# Tuning a minibinder against a pentapeptide repeat protein

A protein surface that mixes nonpolar and charged side chains poses a chemical problem: a binder must bury the greasy parts without stripping polar groups of water and leaving them unpartnered. The target here was such a protein, a pentapeptide repeat-containing protein from Aerosakkonema funiforme, or possibly one domain of it.

Target sequence: MEALSYGEAGFDVLIRALDDPVPQVRDTACLLLQSRIAKITVLKKGVGIWNKWRASTIRLEGINVDLSSVNLSEFDLSGFNLSNANLIGANLSGANLSGANLSGANLSEANLTDADLTNANLTAACLWKAELYGAKLRQGTVLQQTTMPDGKVI

Starting minibinder, 91 residues: SDAERNELVEIAFDPGGDPDEQEEAFRRLRARYRPGDLTALLYLARGLVEMARYRGPDHSRAVADEIRADHPDDPTARRIIRAALEAIAAQ

Backbone model:
């Protein structure tokens, strides 16, 4: 654990602690990964680490997942738990969101051009003014109580 | 020894606890901290976040500064305590 640099690389200790066998250590790591930069760092570590962080956030209540205006174009976000996330104005163009949990997410004004949303859960999500040209919204995608780009609630 | 630390953690992190008991438990956790003990360091960082709730953020920041000053050659402690300060600011 020596010689860790300050900044984005400095979250490595906290990210490893998300997988600690002791629950209090895992919850502590989650609580300390609250800055916007920390959340983006966790997201870049992939679905496994992200979903571990999300499991702790659900237990700890009140943790805000703010990914607004973040550039996630062409990211592999398949299977990510993005429930209730703030994705307002995010760039998700060409992203793989297949099987992602986007229930309750705010995707207002998000760019979802060419995004893969097959099997995604968009229950109660808001797509107000989102750009959906070329997005895959067909097979397995859950659209229940979802606000569509024109404001219609399905 | 780990049992004593766990008891102190339960007191220090109790959201409905008595602030005087919480701060005393934190002081005991701080006294046990040695560089290289990452679990203890994480518990100090969380204790600072909880202290901001029961003693206010300015008090907790002052204690964070003291801990960093106690360990000037410990870059891991500086980073983890910085994360605590950022969490306090986000409250």
């Amino acid at each position: 654990m020596e010689a860790l640099s300050y900044g984005e690389a400095g979250f490595d200790v906290l990210i490893r602690a998300l997988d600690d066998p002791v629950p209090q250590v895992r919850d502590t790591a989650c609580l300390l990964l609250q800055s916007r930069i920390a959340k983006i760092t966790v997201l870049k570590k992939g679905v496994g680490i992200w979903n571990k962080w999300r499991a702790s956030t659900i237990r700890l209540e009140g943790i805000n997942v703010d990914l607004s205006s973040v550039n996630l174009s062409e990211f592999d976000l398949s299977g990510f738990n993005l429930s209730n996330a703030n994705l307002i104005g995010a760039n998700l163009s060409g992203a793989n969101l297949s099987g992602a949990n986007l229930s309750g997410a705010n995707l207002s004004e998000a760019n979802l051009t060419d995004a893969d949303l097959t099997n995604a859960n968009l229950t109660a999500a808001c797509l107000w003014k989102a750009e959906l040209y070329g997005a895959k919204l067909r097979q397995g995608t859950v659209l229940q109580q979802t606000t569509m780009p024109d404001g219609k609630v399905i | 020894s780990d049992a004593e630390r766990n008891e102190l953690v339960e007191i220090a992190f109790d959201p409905g606890g008595d602030p005087d008991e919480q701060e005393e438990a934190f002081r005991r956790l701080r006294a046990r901290y040695r560089p290289g003990d990452l679990t203890a360091l994480l518990y100090l960082a969380r204790g600072l976040v909880e202290m901001a709730r029961y003693r206010g953020p300015d008090h907790s920041r002052a204690v964070a500064d003291e801990i960093r000053a106690d360990h000037p050659d410990d870059p891991t402690a500086r980073r983890i305590i910085r994360a605590a300060l950022e969490a306090i600011a986000a409250q």

None of these binders was made or assayed, so every structure and outcome is a prediction. Each trial mutated the best design so far, called the parent. The starting design had no reliable position on the target.

## Trial 1: A45D

A45D put a negative charge in binder helix 3, where Ala45 had no assignable contacts. Predicted affinity decreased relative to the parent. The variant also lacked a reliable pose, leaving the cause unknown.

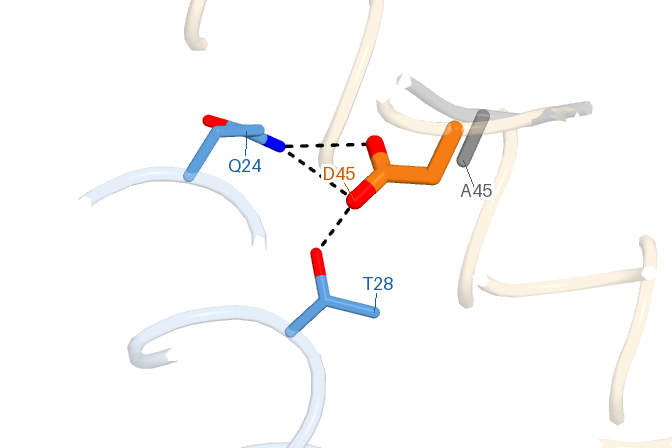
A45D near target Gln24 and Thr28, with the old binder laid onto the new pose and the old side chain gray, the new orange and target residues blue. In every panel, a dashed line is a polar contact in that particular model; some don't hold up in repeat predictions, and the text doesn't count them.

## Trial 2: L38M, T76S, R82S, A83E

L38M in helix 3 came with T76S, R82S and A83E in helix 5, all at positions without known partners. Next to the parent, the variant was predicted to bind worse. Its placement stayed uncertain, and no single mutation could be blamed.

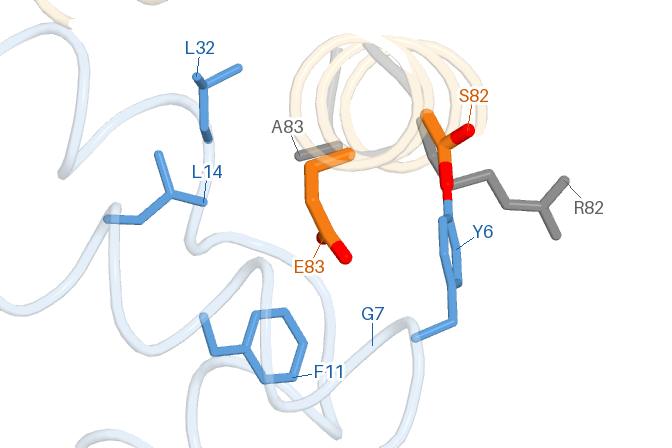
A83E and R82S, with target Tyr6, Leu14 and Leu32.

## Trial 3: T39S

T39S removed a methyl group from Thr39 in helix 3, whose contacts were likewise undefined. Modelled binding was impaired, with no dependable interface to explain why.

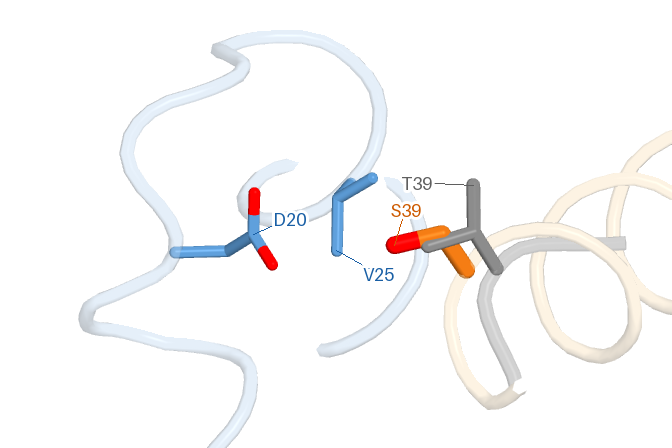
T39S, with target Asp20 and Val25.

## Trial 4: V9I, F13V, L38F, T39S

V9I and F13V in helix 1 joined L38F and T39S in helix 3; none of the old residues had established contacts. With these introduced, the computed verdict was impairment. Reshuffling these side chains produced no settled pose.

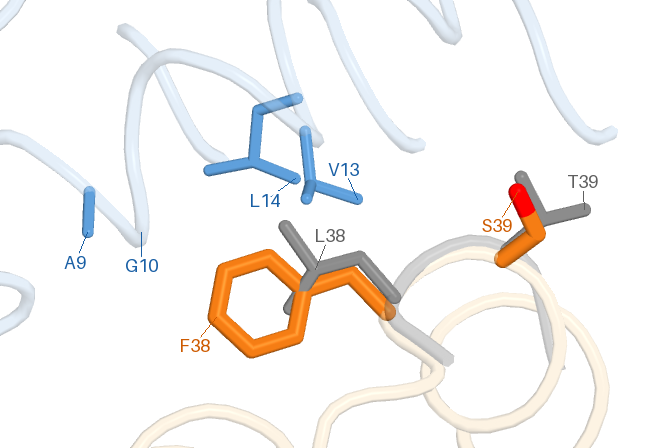
L38F and T39S near target Val13 and Leu14, with the old binder laid onto the new pose.

## Trial 5: A45S, I80F, A83M, E86P

A45S in helix 3 accompanied I80F, A83M and E86P in helix 5, again without known partners. Predicted affinity fell, and docking remained uncertain. Proline may have disturbed the helix, but its effect was not isolated.

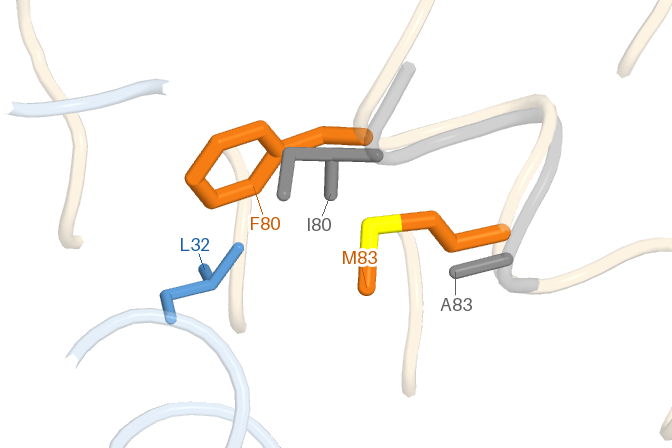
A83M and I80F near target Leu32, with the old binder laid onto the new pose.

## Trial 6: V49L, A90L

V49L in helix 3 and A90L in helix 5 enlarged two nonpolar side chains whose contacts were undefined. The variant was predicted to bind better than the starting design and became the parent.

A credible pose appeared, with binder Leu49 against target Leu31 and Leu32, and binder Leu90 against target Gln34 and Ser35. The added reach probably helped both helices settle, although the credit could not be divided.

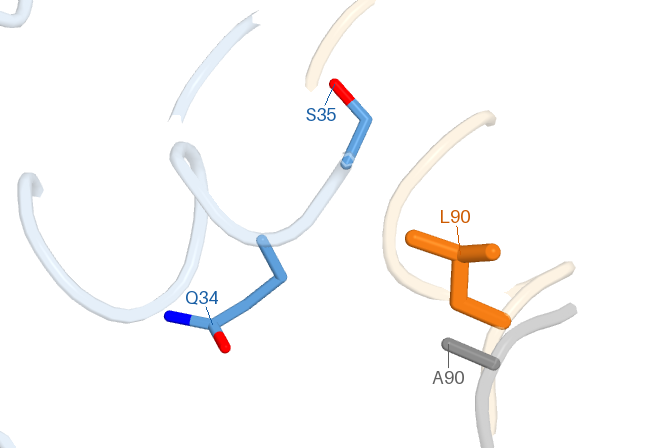
A90L, with target Gln34 and Ser35.

## Trial 7: R82S

R82S shortened Arg82 in helix 5, which only grazed target Glu2. Modelled binding was essentially unchanged, and the parent stayed. Serine just brushed target Tyr6, suggesting that the arginine's charge had contributed little.

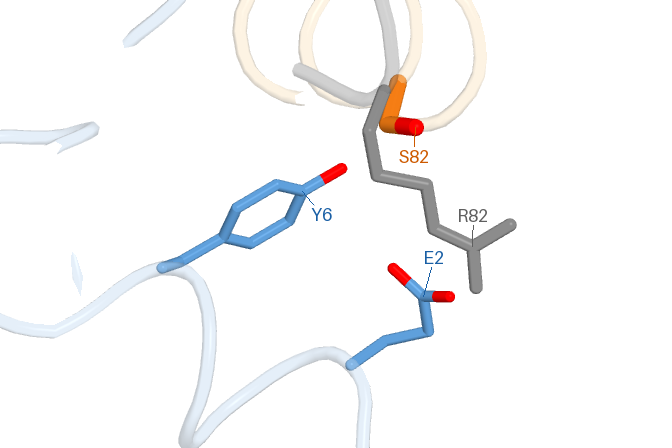
R82S, with target Glu2 and Tyr6.

## Trial 8: L38I, A87D

L38I altered a helix 3 leucine resting on target Val13, while A87D charged a helix 5 alanine at the edge of target Leu31 and Leu32. The predicted result was impairment, and the pose became unreliable. A carboxylate beside leucines could be costly to dehydrate, but isoleucine's different branching might also have mattered.

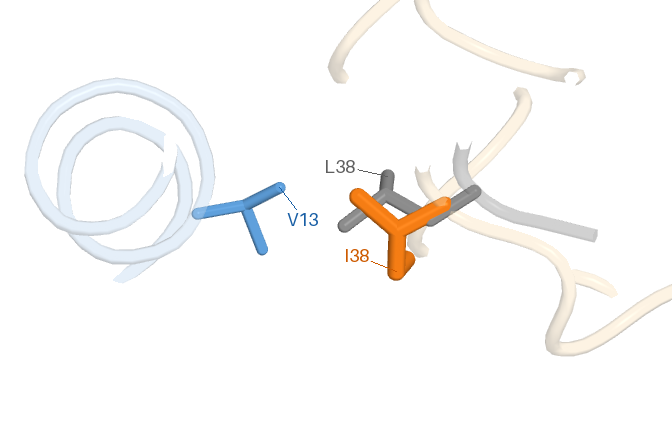
L38I, with target Val13.

## Trial 9: F13A, A87D

F13A removed a helix 1 ring that lightly touched target Gln24, and A87D again replaced the alanine bordering target Leu31 and Leu32. Predicted affinity decreased, and no trustworthy pose remained. Two setbacks sharing Asp87 cast suspicion on it, though it was never tried alone.

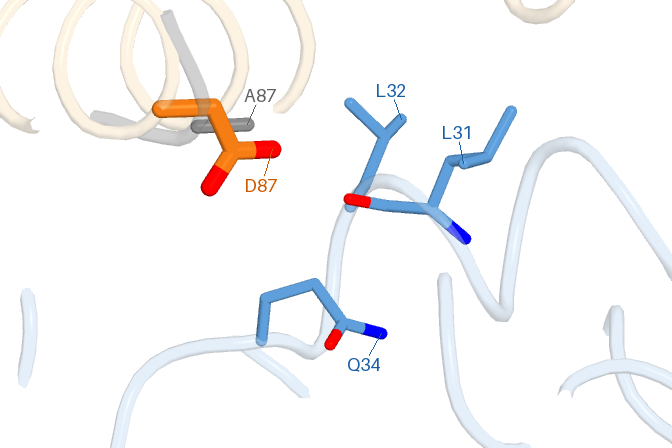
A87D near target Leu31, Leu32 and Gln34, with the variant laid onto the earlier design's pose.

## Trial 10: R82I

R82I offered a branched hydrocarbon in place of the arginine skimming target Glu2. Variant and parent were predicted to bind about equally well, so the parent stayed. Isoleucine packed against target Tyr6, showing that a new contact need not bring a gain.

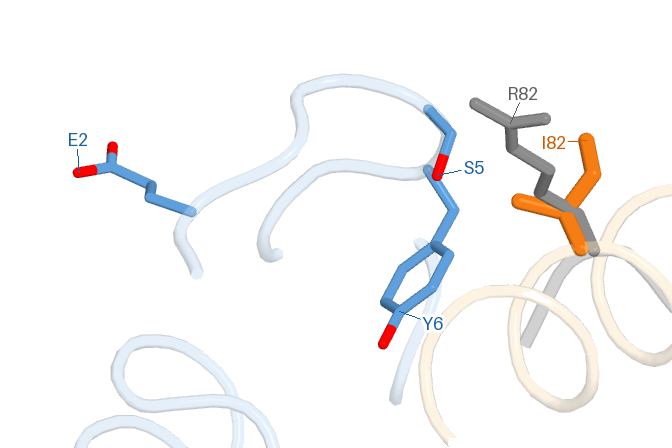
R82I, with target Glu2, Ser5 and Tyr6.

## Trial 11: R46M

R46M replaced Arg46 in helix 3, which lay against target Thr28 and Leu31. Computed binding was impaired, and the pose lost its definition. Methionine is also long and flexible, so arginine's polar tip or extra reach presumably mattered.

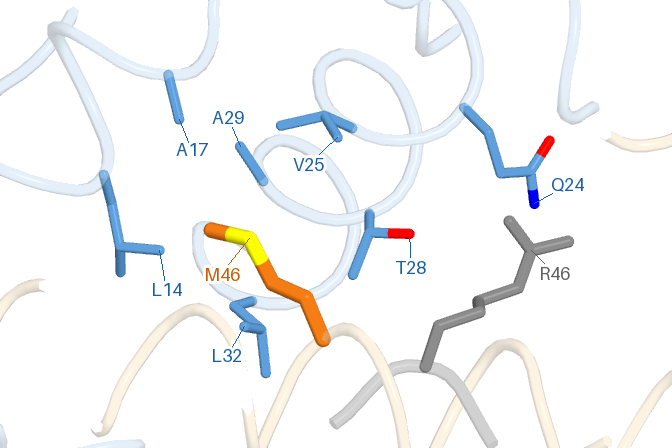
R46M, with target residues including Gln24, Thr28 and Leu32.

## Trial 12: L42T

L42T placed a smaller, more polar residue in helix 3, where Leu42 rested on target Thr28. The predicted consequence was a large impairment, with no reliable pose. Threonine probably supplied too little nonpolar surface to hold this part of the interface.

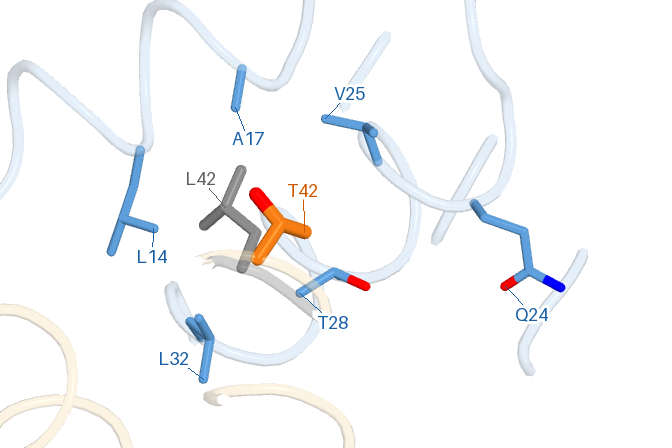
L42T near target Leu14, Val25 and Thr28, with the variant laid onto the earlier design's pose.

## Trial 13: L42F

L42F gave the same position, still a leucine on target Thr28, an aromatic ring. Predicted affinity increased greatly, and the variant became the parent.

Phe42 kept Thr28 and also reached target Leu14, Ala17, Val25 and Ala29. Elsewhere, binder Phe13 settled onto target Gln24, while binder Tyr43 left target Val25. The order of threonine, leucine and phenylalanine suggested a hydrophobic pocket that leucine had only partly filled.

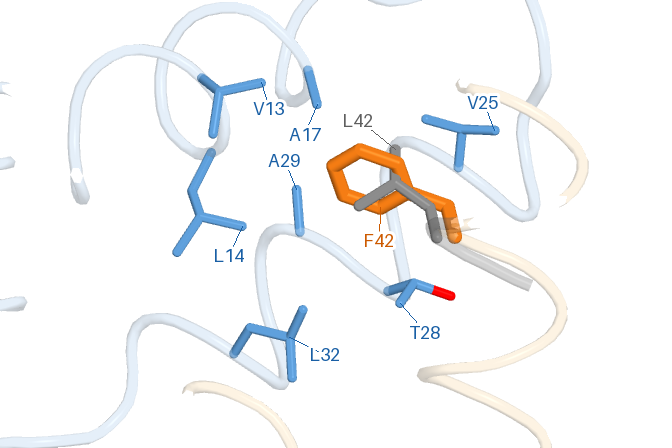
L42F, with target Leu14, Ala17, Val25, Thr28 and Ala29.

## Trial 14: R46G

R46G removed the side chain of Arg46, which now hydrogen-bonded to target Gln24 besides lying on Thr28 and Leu31. The variant was predicted to bind worse than the parent.

Glycine made only glancing contact with Thr28. Binder Phe42 gained target Val13, but binder Leu38 and Thr39 lost target Val13 and Val25, respectively. Together with R46M, this suggested that arginine's combination of length and polarity was useful; glycine may also have loosened the helix.

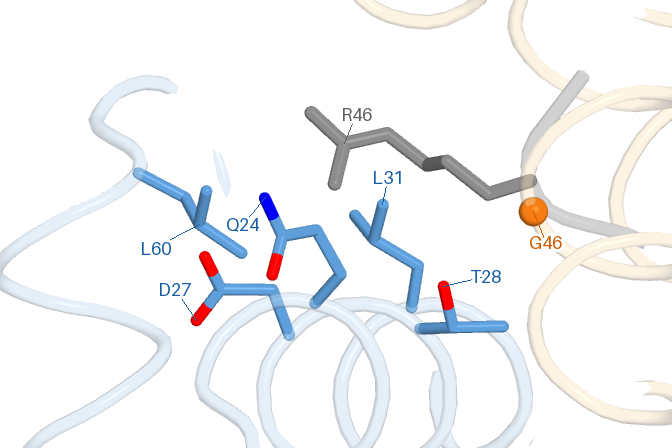
R46G, with target Gln24, Thr28 and Leu31.

## Trial 15: F13K

F13K exchanged the helix 1 ring lying on target Gln24 for a flexible, charged chain. Modelled binding improved, and the mutation was carried forward.

Lys13 hydrogen-bonded to Gln24, and binder Arg82 came to rest on target Tyr6. A donor plausibly suited the glutamine's amide, though the shift elsewhere could have contributed.

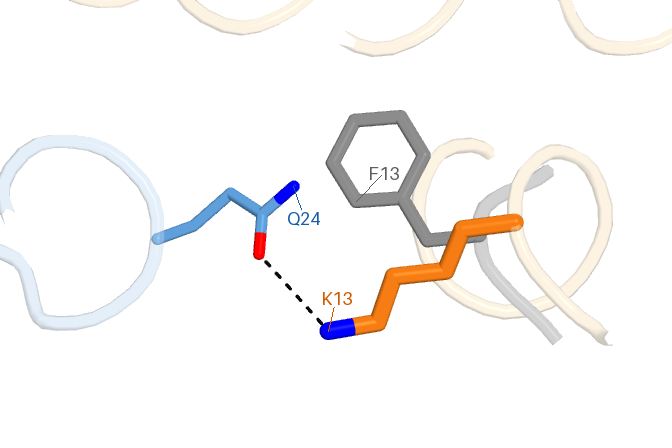
F13K, with target Gln24.

## Trial 16: K13F, F26L, R82Q, A87R

K13F reverted the lysine bonded to target Gln24, and F26L changed a helix 2 residue with no steady target contact. R82Q replaced the arginine on target Tyr6, and A87R lengthened the alanine bordering target Leu31 and Leu32. The computed verdict was improvement, and all four entered the new parent.

Phe13 packed on Gln24 again, while Leu26 and Gln82 made no lasting target contact. Arg87 lay along target Leu31 and formed a salt bridge with target Glu61. That pairing was an attractive explanation, and a nearby acid would also fit the setbacks with Asp87, but no variant isolated it. Lys13 was evidently dispensable in this combination.

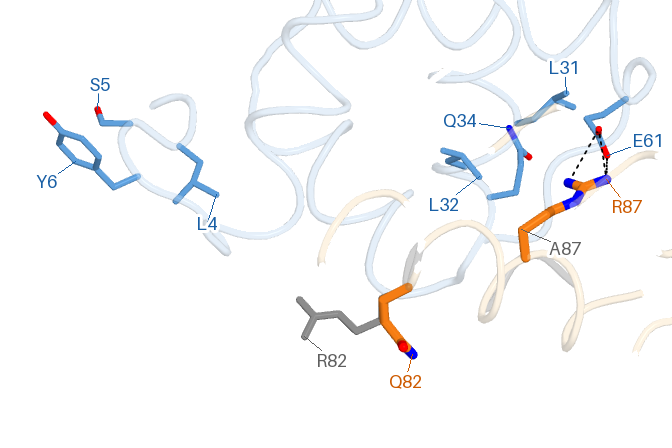
A87R and R82Q, with target Tyr6, Leu31, Leu32 and Glu61.

## Trial 17: R79L

R79L replaced Arg79 in helix 5, which touched target Gly10 and hydrogen-bonded to its backbone. Predicted affinity increased, and the mutation was kept.

Leu79 gave up the bond but packed against target Tyr6, Ala9 and Gly10. Binder Phe42 gained target Val13, binder Ile80 gained target Leu14, and binder Gln82 hydrogen-bonded to target Ser5, while binder Leu90 lost target Gln34. A compact hydrocarbon probably fitted this largely nonpolar patch better than a charged group.

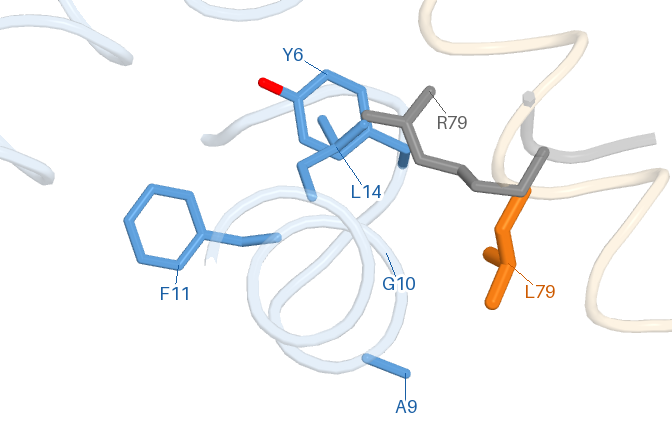
R79L, with target Tyr6, Ala9 and Gly10.

## What this target wants from a binder

The best design came from trial 17 and carried F26L, L42F, V49L, R79L, R82Q, A87R and A90L. It had a confidently modelled interface and was predicted to bind far better than the start.

Final sequence: SDAERNELVEIAFDPGGDPDEQEEALRRLRARYRPGDLTALFYLARGLLEMARYRGPDHSRAVADEIRADHPDDPTARLIIQAALERIALQ

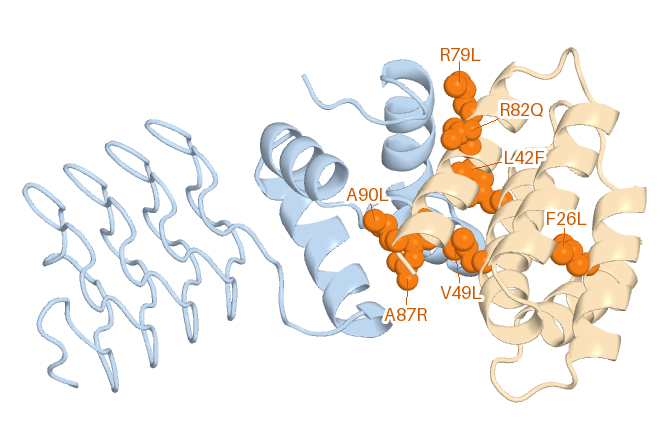
The whole final complex, with the target pale blue, the binder pale orange and side chains that differ from the start as orange spheres.

The predictions favored a hydrophobic center presented by binder helices 3 and 5. The clearest preference was for a large nonpolar ring at position 42, among target Val13, Leu14, Ala17, Val25, Thr28 and Ala29. Leucine at 79 suited target Tyr6, Ala9 and Gly10. Leucines at 49 and 90, supported only as a pair, covered target Leu31, Leu32 and Ser35. Binder Thr39, Tyr43, Ile80, Ala83 and Glu86 supplied further packing.

Around that center, the models favored long side chains that both packed and made polar bonds. Arg46 reached target Gln24, and Arg87, whose individual benefit was less certain, reached target Glu61 and the backbone of Leu31. Position 13 accommodated lysine or phenylalanine against target Gln24, and position 82 tolerated varied chemistry.

The predictions argued against a small polar residue at 42, against methionine or glycine at 46 and, more tentatively, against an acid at 87.